# Recognition of a DUF5071 protein by a helical minibinder

The target is a DUF5071 domain-containing protein from Acinetobacter, possibly represented here by a single domain.

Target sequence: MNIEIKQQLNEHVLDIYHLIEIADLLRKNPLEFKSLIDPNGGKQWENIAMMLPYLPLEMIEENIDHLLEGFMDLNWLGSRVLYAYLPQLDIRILKPALNRVIHHAIALGDGEWVFFINSFLENESLGLANSYREEIELSQNYLVTKGIYE

The starting binder, 78 residues long: RLRRKLEEEFDDYFIKAAQEMIELMRKYLNLSDSDDFRDDEDDEEERERLREEHDELLEKMKEAFEEYEERWKRLRRR

Predicted structure:
């Protein structure tokens, strides 16, 4: 993995043309993408979310668990790109991955993470509710227990 | 509740705009990944057109996000 690219992704929210260049490199070197996704990278997740339209679906599906760990923040522009992108993935891959990530977040006691995922699944514009009822119930029950969800 | 209504107003716009952006870039990448031997007159013009539509859409999204941020700041200050 190119250390300079990883540093750039972590330091600033990059302009879109820079992100397109990085995405082009990753399409040619898919193993480097896995090296870039780091659950501890703050600004990296916003940059990765903005890159998603320029990356092949297979690359994202192969790394879906690590990418879902980046669901931490509502209302940033990247989250809406993510909301639009994730439903395009194969449901046979996304649904189990969401189930795994919700259980992981619950085990860690990370209510913000669970809240973000639940907000994604319940977003009326996405129309996901019927396909993800188990995941919605799982996350919502946890949030009610924690007093985060009324 | 006021924050959530503001979020809902902008969420629909951003999600629909992002869906359109993804579709445009998918078409763009398909043309760019095509065999260059077949890449002639119409494909190059189509790539440029898709790029221009994408850039315009992205600029509109940035402007809308800046407006959302300003309205949210005003709500928090009251």
């Amino acid at each position: 993995m190119n250390i300079e690219i990883k540093q750039q992704l972590n330091e600033h929210v990059l302009d879109i043309y820079h992100l397109i260049e990085i995405a082009d490199l990753l399409r040619k070197n898919p193993l480097e993408f896995k090296s870039l996704i780091d659950p501890n990278g703050g600004k990296q997740w916003e940059n990765i979310a903005m890159m998603l339209p320029y990356l092949p679906l297979e690359m994202i599906e192969e790394n879906i668990d690590h990418l879902l760990e980046g669901f931490m923040d509502l209302n940033w522009l990247g989250s809406r790109v993510l909301y639009a992108y994730l439903p395009q993935l194969d449901i046979r891959i996304l649904k189990p991955a969401l189930n795994r990530v919700i259980h992981h977040a619950i085990a860690l006691g990370d209510g913000e993470w669970v809240f973000f995922i639940n907000s994604f699944l319940e977003n009326e514009s996405l129309g996901l509710a019927n396909s993800y009822r188990e995941e919605i119930e799982l996350s919502q029950n946890y949030l009610v227990t924690k007093g985060i969800y009324e | 509740r006021l924050r959530r209504k503001l979020e809902e107003e902008f969420d629909d716009y951003f999600i629909k705009a992002a869906q359109e952006m993804i579709e445009l870039m998918r078409k763009y990448l398909n043309l760019s990944d095509s065999d260059d031997f077949r890449d002639d007159e119409d494909d190059e013009e189509e790539r440029e057109r898709l790029r221009e539509e994408h850039d315009e859409l992205l600029e509109k999204m940035k402007e809308a996000f800046e407006e959302y941020e300003e309205r949210w700041k005003r709500l928090r200050r009251r």

The site is largely helical and mixes nonpolar and polar side chains. The binder's first helix lies against target P53, Y54, V81, A84 and Y85, with a salt bridge from binder D11 to target R80. Its second helix meets target I16, M50 and the stretch from N75 to L77.

All structures and outcomes here are computed, with no experiment behind them. Each design makes replacements in the best binder so far, called the parent.

## 1. R1N, E7F and D55H

Versus the starting binder, the design with R1N, E7F and D55H is predicted to bind better. In helix 1, E7 has no lasting target contact, whereas F7 lies against target L74, R80, F115, F116 and S119. Binder N1 only grazes target Y149, and H55 finds no steady partner. Covering a partly aromatic patch plausibly explains the gain, though E7F is not tested alone. All three replacements carry forward.

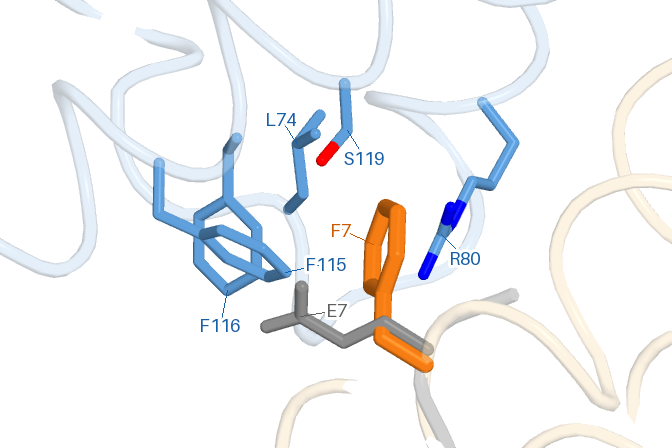
E7F beside target L74, R80, F115, F116 and S119, with the old side chain gray, the new one orange and target residues blue. These views use one predicted model apiece and draw its polar contacts as dashes; the text follows the consensus of the predictions, so the two can differ.

## 2. R26Y, M61L and F65I

With R26Y, M61L and F65I, the binder's modelled hold loosens greatly. In the parent, R26 hydrogen-bonds to target Q88, while M61 and F65 in helix 2 both rest on target L77. The design has no reliable pose, so the loss cannot be traced to one replacement. The parent stays.

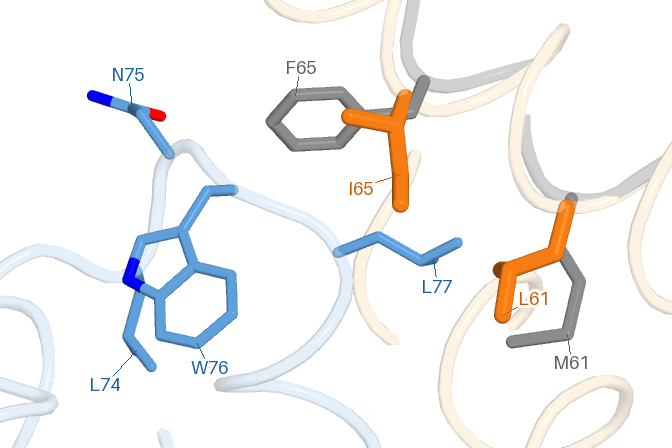
F65I and M61L, overlaid on the parent's pose near target N75, W76 and L77.

## 3. N1L and F7D

The pair N1L and F7D is expected to come out behind the parent. No trustworthy placement emerges. Binder N1 has little contact to lose, so the likelier cause is putting a short, charged aspartate where the ring meets target L74, F115 and F116.

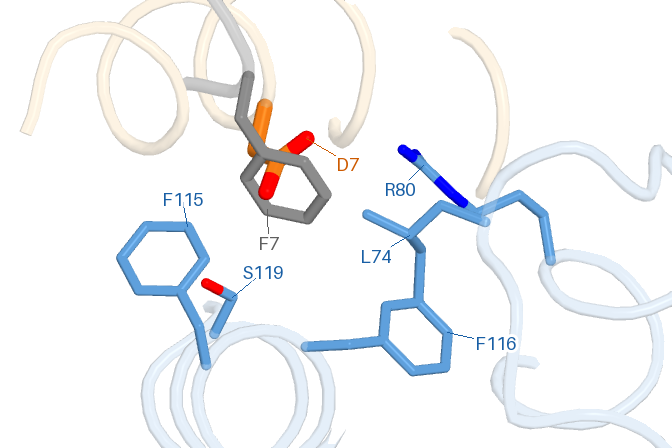
F7D beside target L74, R80, F115 and F116.

## 4. M25L

M25L is predicted to be detrimental to binding. From helix 1, methionine reaches target I16, M50, P53 and Y54, and its backbone hydrogen-bonds to that tyrosine. Leucine retains only target I16. A shorter, branched chain apparently cannot span this surface as flexible methionine does.

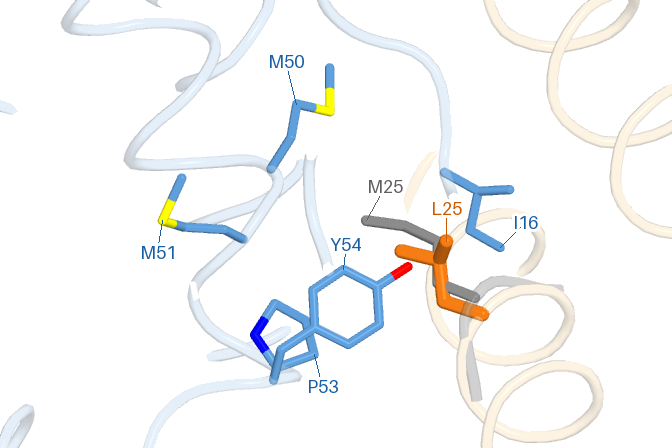
M25L among target I16, M50, P53 and Y54.

## 5. A18L and F65W

With A18L and F65W, computed binding deteriorates sharply. The parent sets A18 against target V81 and F65 against target N75, W76 and L77. Both replacements add bulk and may crowd the interface, but without a dependable pose this remains an inference.

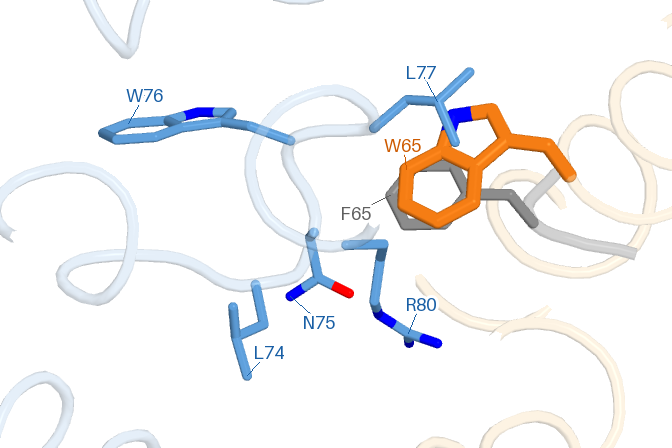
F65W near target N75, W76, L77 and R80.

## 6. K62N, Y68V and W72Q

Predicted binding after K62N, Y68V and W72Q is far worse than the parent's. Binder Y68 hydrogen-bonds to target N75, W72 covers target N75, E112 and F116, and K62 makes only glancing contact. Losing both aromatic rings may leave this end of helix 2 unsupported, although the design cannot be placed with confidence.

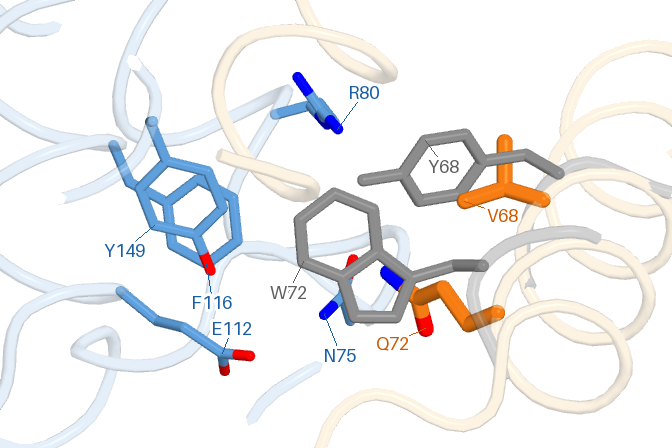
W72Q and Y68V, overlaid on the parent's pose near target N75, E112 and F116.

## 7. I15L

Versus the parent, I15L is predicted to bind better. Isoleucine in helix 1 touches only target L126, while leucine also reaches target Y83 and A84. Binder D11 gains a hydrogen bond to target Y83, though binder F14 and M25 lose some contacts. Moving the branch farther from the backbone seems to suit this nonpolar patch. The design becomes the parent.

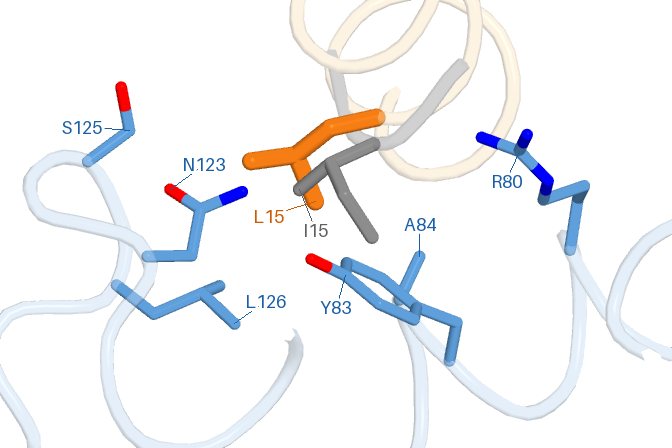
I15L beside target Y83, A84 and L126.

## 8. Y28M

With Y28M, the computed hold on the target loosens. Tyrosine in helix 1 lies across target I16 and I20; methionine keeps the first but trades the second for target Y17. Binder D11 and L15 also lose target Y83. A broad ring may cover the isoleucines better than a narrow chain.

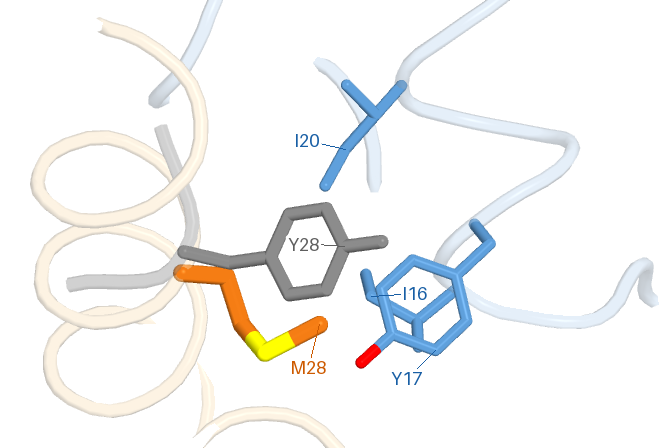
Y28M beside target I16, Y17 and I20.

## 9. I22L and W72L

Together, I22L and W72L are expected to fall far behind the parent. Binder I22 sits against target V81, A84 and Y85, and binder W72 against target F116. Both positions remain hydrophobic, which suggests a problem of shape or size, but no reliable pose shows where.

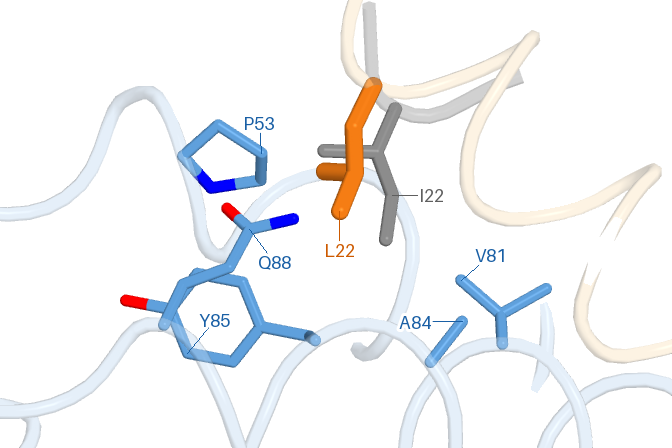
I22L, overlaid on the parent's pose near target V81, A84 and Y85.

## 10. L15E

L15E is predicted to be highly detrimental. Glutamate gives up leucine's contacts with target Y83, A84 and L126 and forms no stable substitute. Farther away, binder Y68 loses target N75. A carboxylate is costly to remove from water, and this patch probably offers little in return.

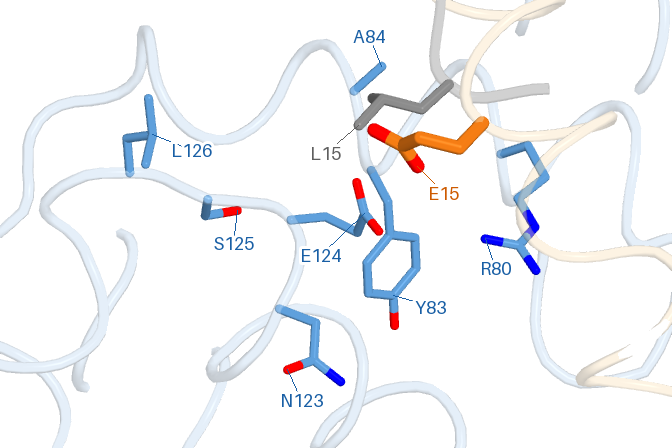
L15E near target Y83, A84, S125 and L126.

## 11. L15R and Y28D

With L15R and Y28D, modelled binding deteriorates greatly. Binder R15 keeps target L126 and hydrogen-bonds to target S125, but leaves target Y83 and A84. Binder D28 abandons target I16 and I20 and merely brushes target Y54. Both replacements exchange nonpolar coverage for charge, and either may be responsible.

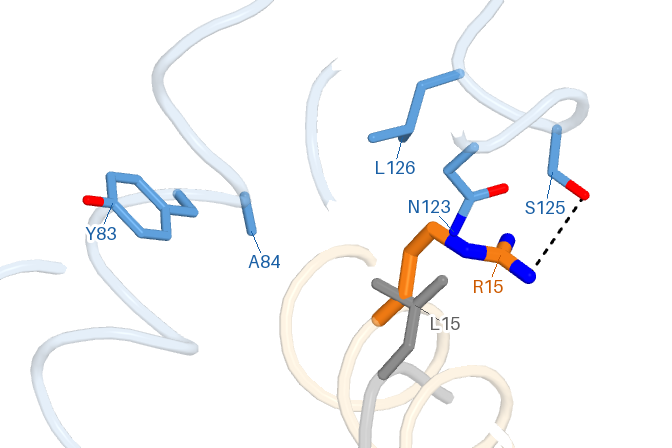
L15R near target Y83, A84, S125 and L126.

## 12. H54S

Computed binding after H54S is far worse than the parent's. Histidine in helix 2 rests on target I16, whereas serine only skims target Y54. Elsewhere, binder F7, D11 and I22 lose contacts while F14 and R51 gain others. The ring may therefore help to seat the binder as a whole.

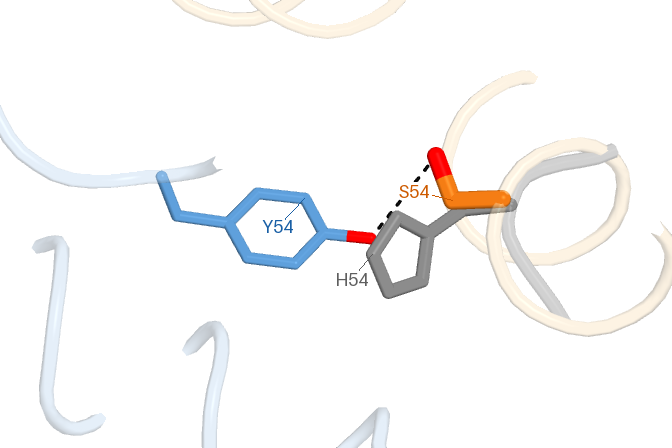
H54S near target Y54, with the parent overlaid on the new pose.

## 13. F65Y

Versus the parent, F65Y is predicted to bind worse. Tyrosine adds a hydrogen bond to the backbone of target N75 but loses target L77, and binder D11, I22 and L58 also shed contacts. The new polar bond apparently fails to repay the lost packing.

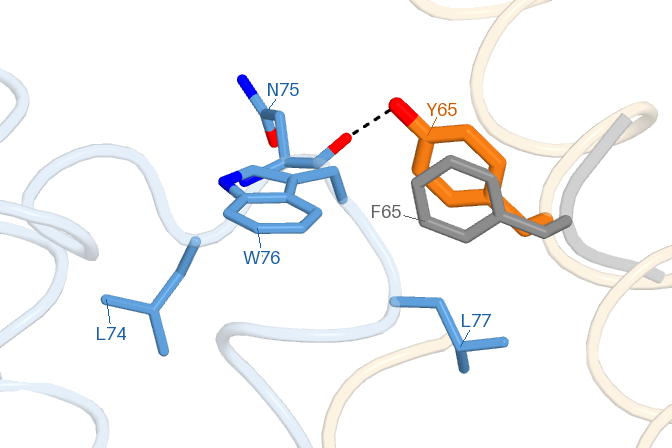
F65Y beside target N75, W76 and L77.

## 14. L15F, R51S and R77I

With L15F, R51S and R77I, the predicted hold loosens. Binder F15 keeps target A84 and L126 but trades target Y83 for S125. Binder S51 loses arginine's contact with target D15 and scarcely reaches target I16. Binder position 77 has no steady contact in either form, making the other two replacements the likelier causes.

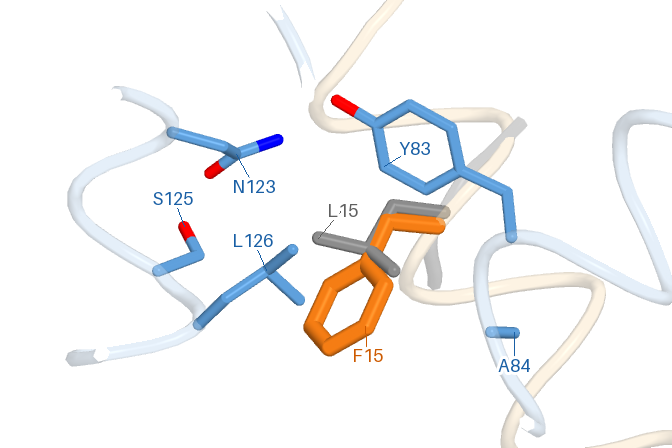
L15F near target Y83, A84, S125 and L126.

## 15. F7W, F14E and R26L

The design with F7W, F14E and R26L is expected to trail the parent badly. Tryptophan enlarges the ring facing target L74 and F116, glutamate removes a ring lying on target R80, and leucine cannot reproduce arginine's hydrogen bond to target Q88. With no credible pose, these effects cannot be separated.

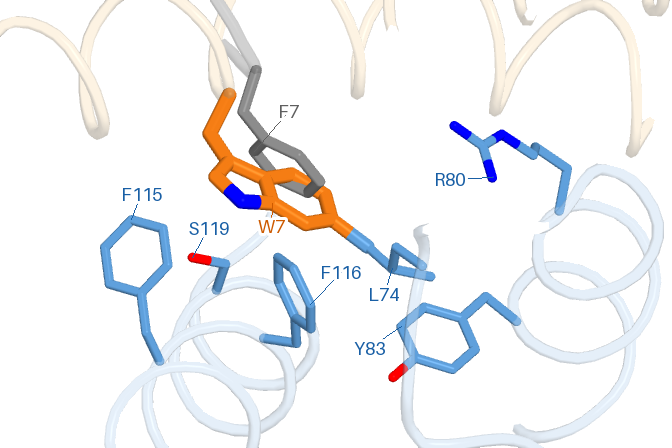
F7W among target L74, R80, F115 and F116.

## 16. D12Q and F65I

With D12Q and F65I, computed binding improves. Binder D12 hardly reaches target S125, while the longer, neutral glutamine hydrogen-bonds to it. Binder I65 keeps target L77 but releases target N75 and W76. Binder E69 now meets target N75, as binder Y68 loses its hydrogen bond there.

Neither replacement can be credited alone, but F65I, also present in design 2, is tolerated in this setting. Both carry forward.

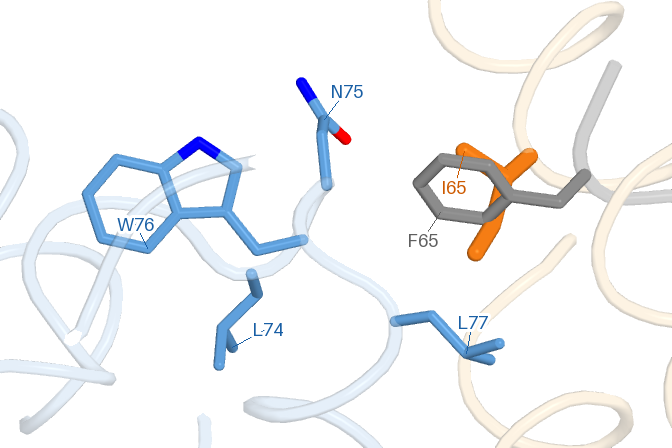
F65I beside target N75, W76 and L77.

## 17. R51N

Predicted binding after R51N is better than the parent's. Arginine in helix 2 forms a salt bridge with target D15; asparagine instead nestles against that residue and hydrogen-bonds to the backbone of target I16. Binder D11, Y28 and E69 also gain contacts. A short amide engaging the backbone may be worth more here than a flexible ion pair. The replacement is kept.

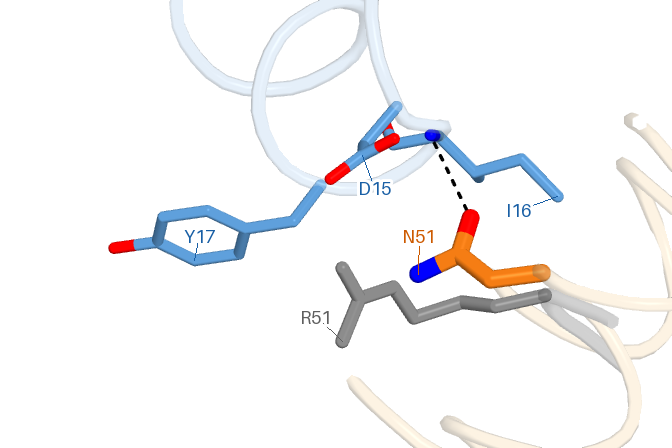
R51N beside target D15, I16 and Y17.

## What the target asks of a binder

Design 17 is the best overall, with a confidently modelled interface and far better predicted binding than the start. It carries R1N, E7F, D12Q, I15L, R51N, D55H and F65I.

Final sequence: NLRRKLFEEFDQYFLKAAQEMIELMRKYLNLSDSDDFRDDEDDEEERERLNEEHHELLEKMKEAIEEYEERWKRLRRR

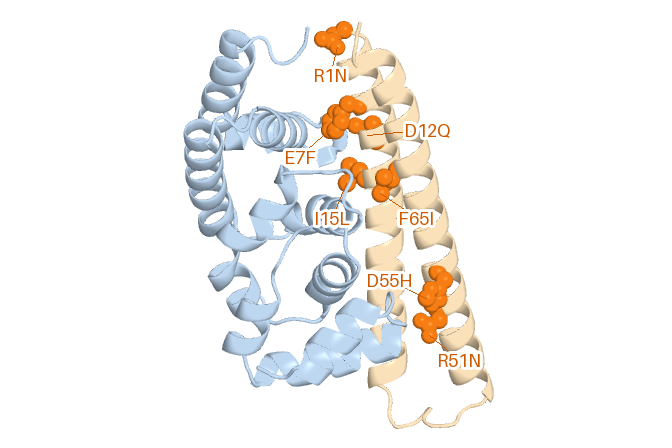
The final complex, with the target pale blue, the binder pale orange and side chains that differ from the start as orange spheres.

Along helix 1, the predictions favor well-fitted hydrophobic and aromatic side chains: leucine at 15 for target Y83, A84 and L126, methionine at 25 for target M50 and Y54, and tyrosine at 28 for target I16 and I20. Phenylalanine at 7, facing target F115 and F116, and isoleucine at 22 also appear favored, though the evidence comes from combined replacements. Around them, binder D11, Q12 and R26 supply polar links to target R80, S125 and Q88, respectively.

Along helix 2, the predictions favor asparagine at 51 and histidine at 54 beside target I16, and a nonpolar residue at 65 that keeps contact with target L77. They disfavor charge at binder position 15, and probably at 7 and 28, as well as shrinking 54 to serine or gaining a hydrogen bond at the expense of nonpolar packing. Even conservative replacements call for attention to shape, since leucine improves predicted binding at 15 and weakens it at 25.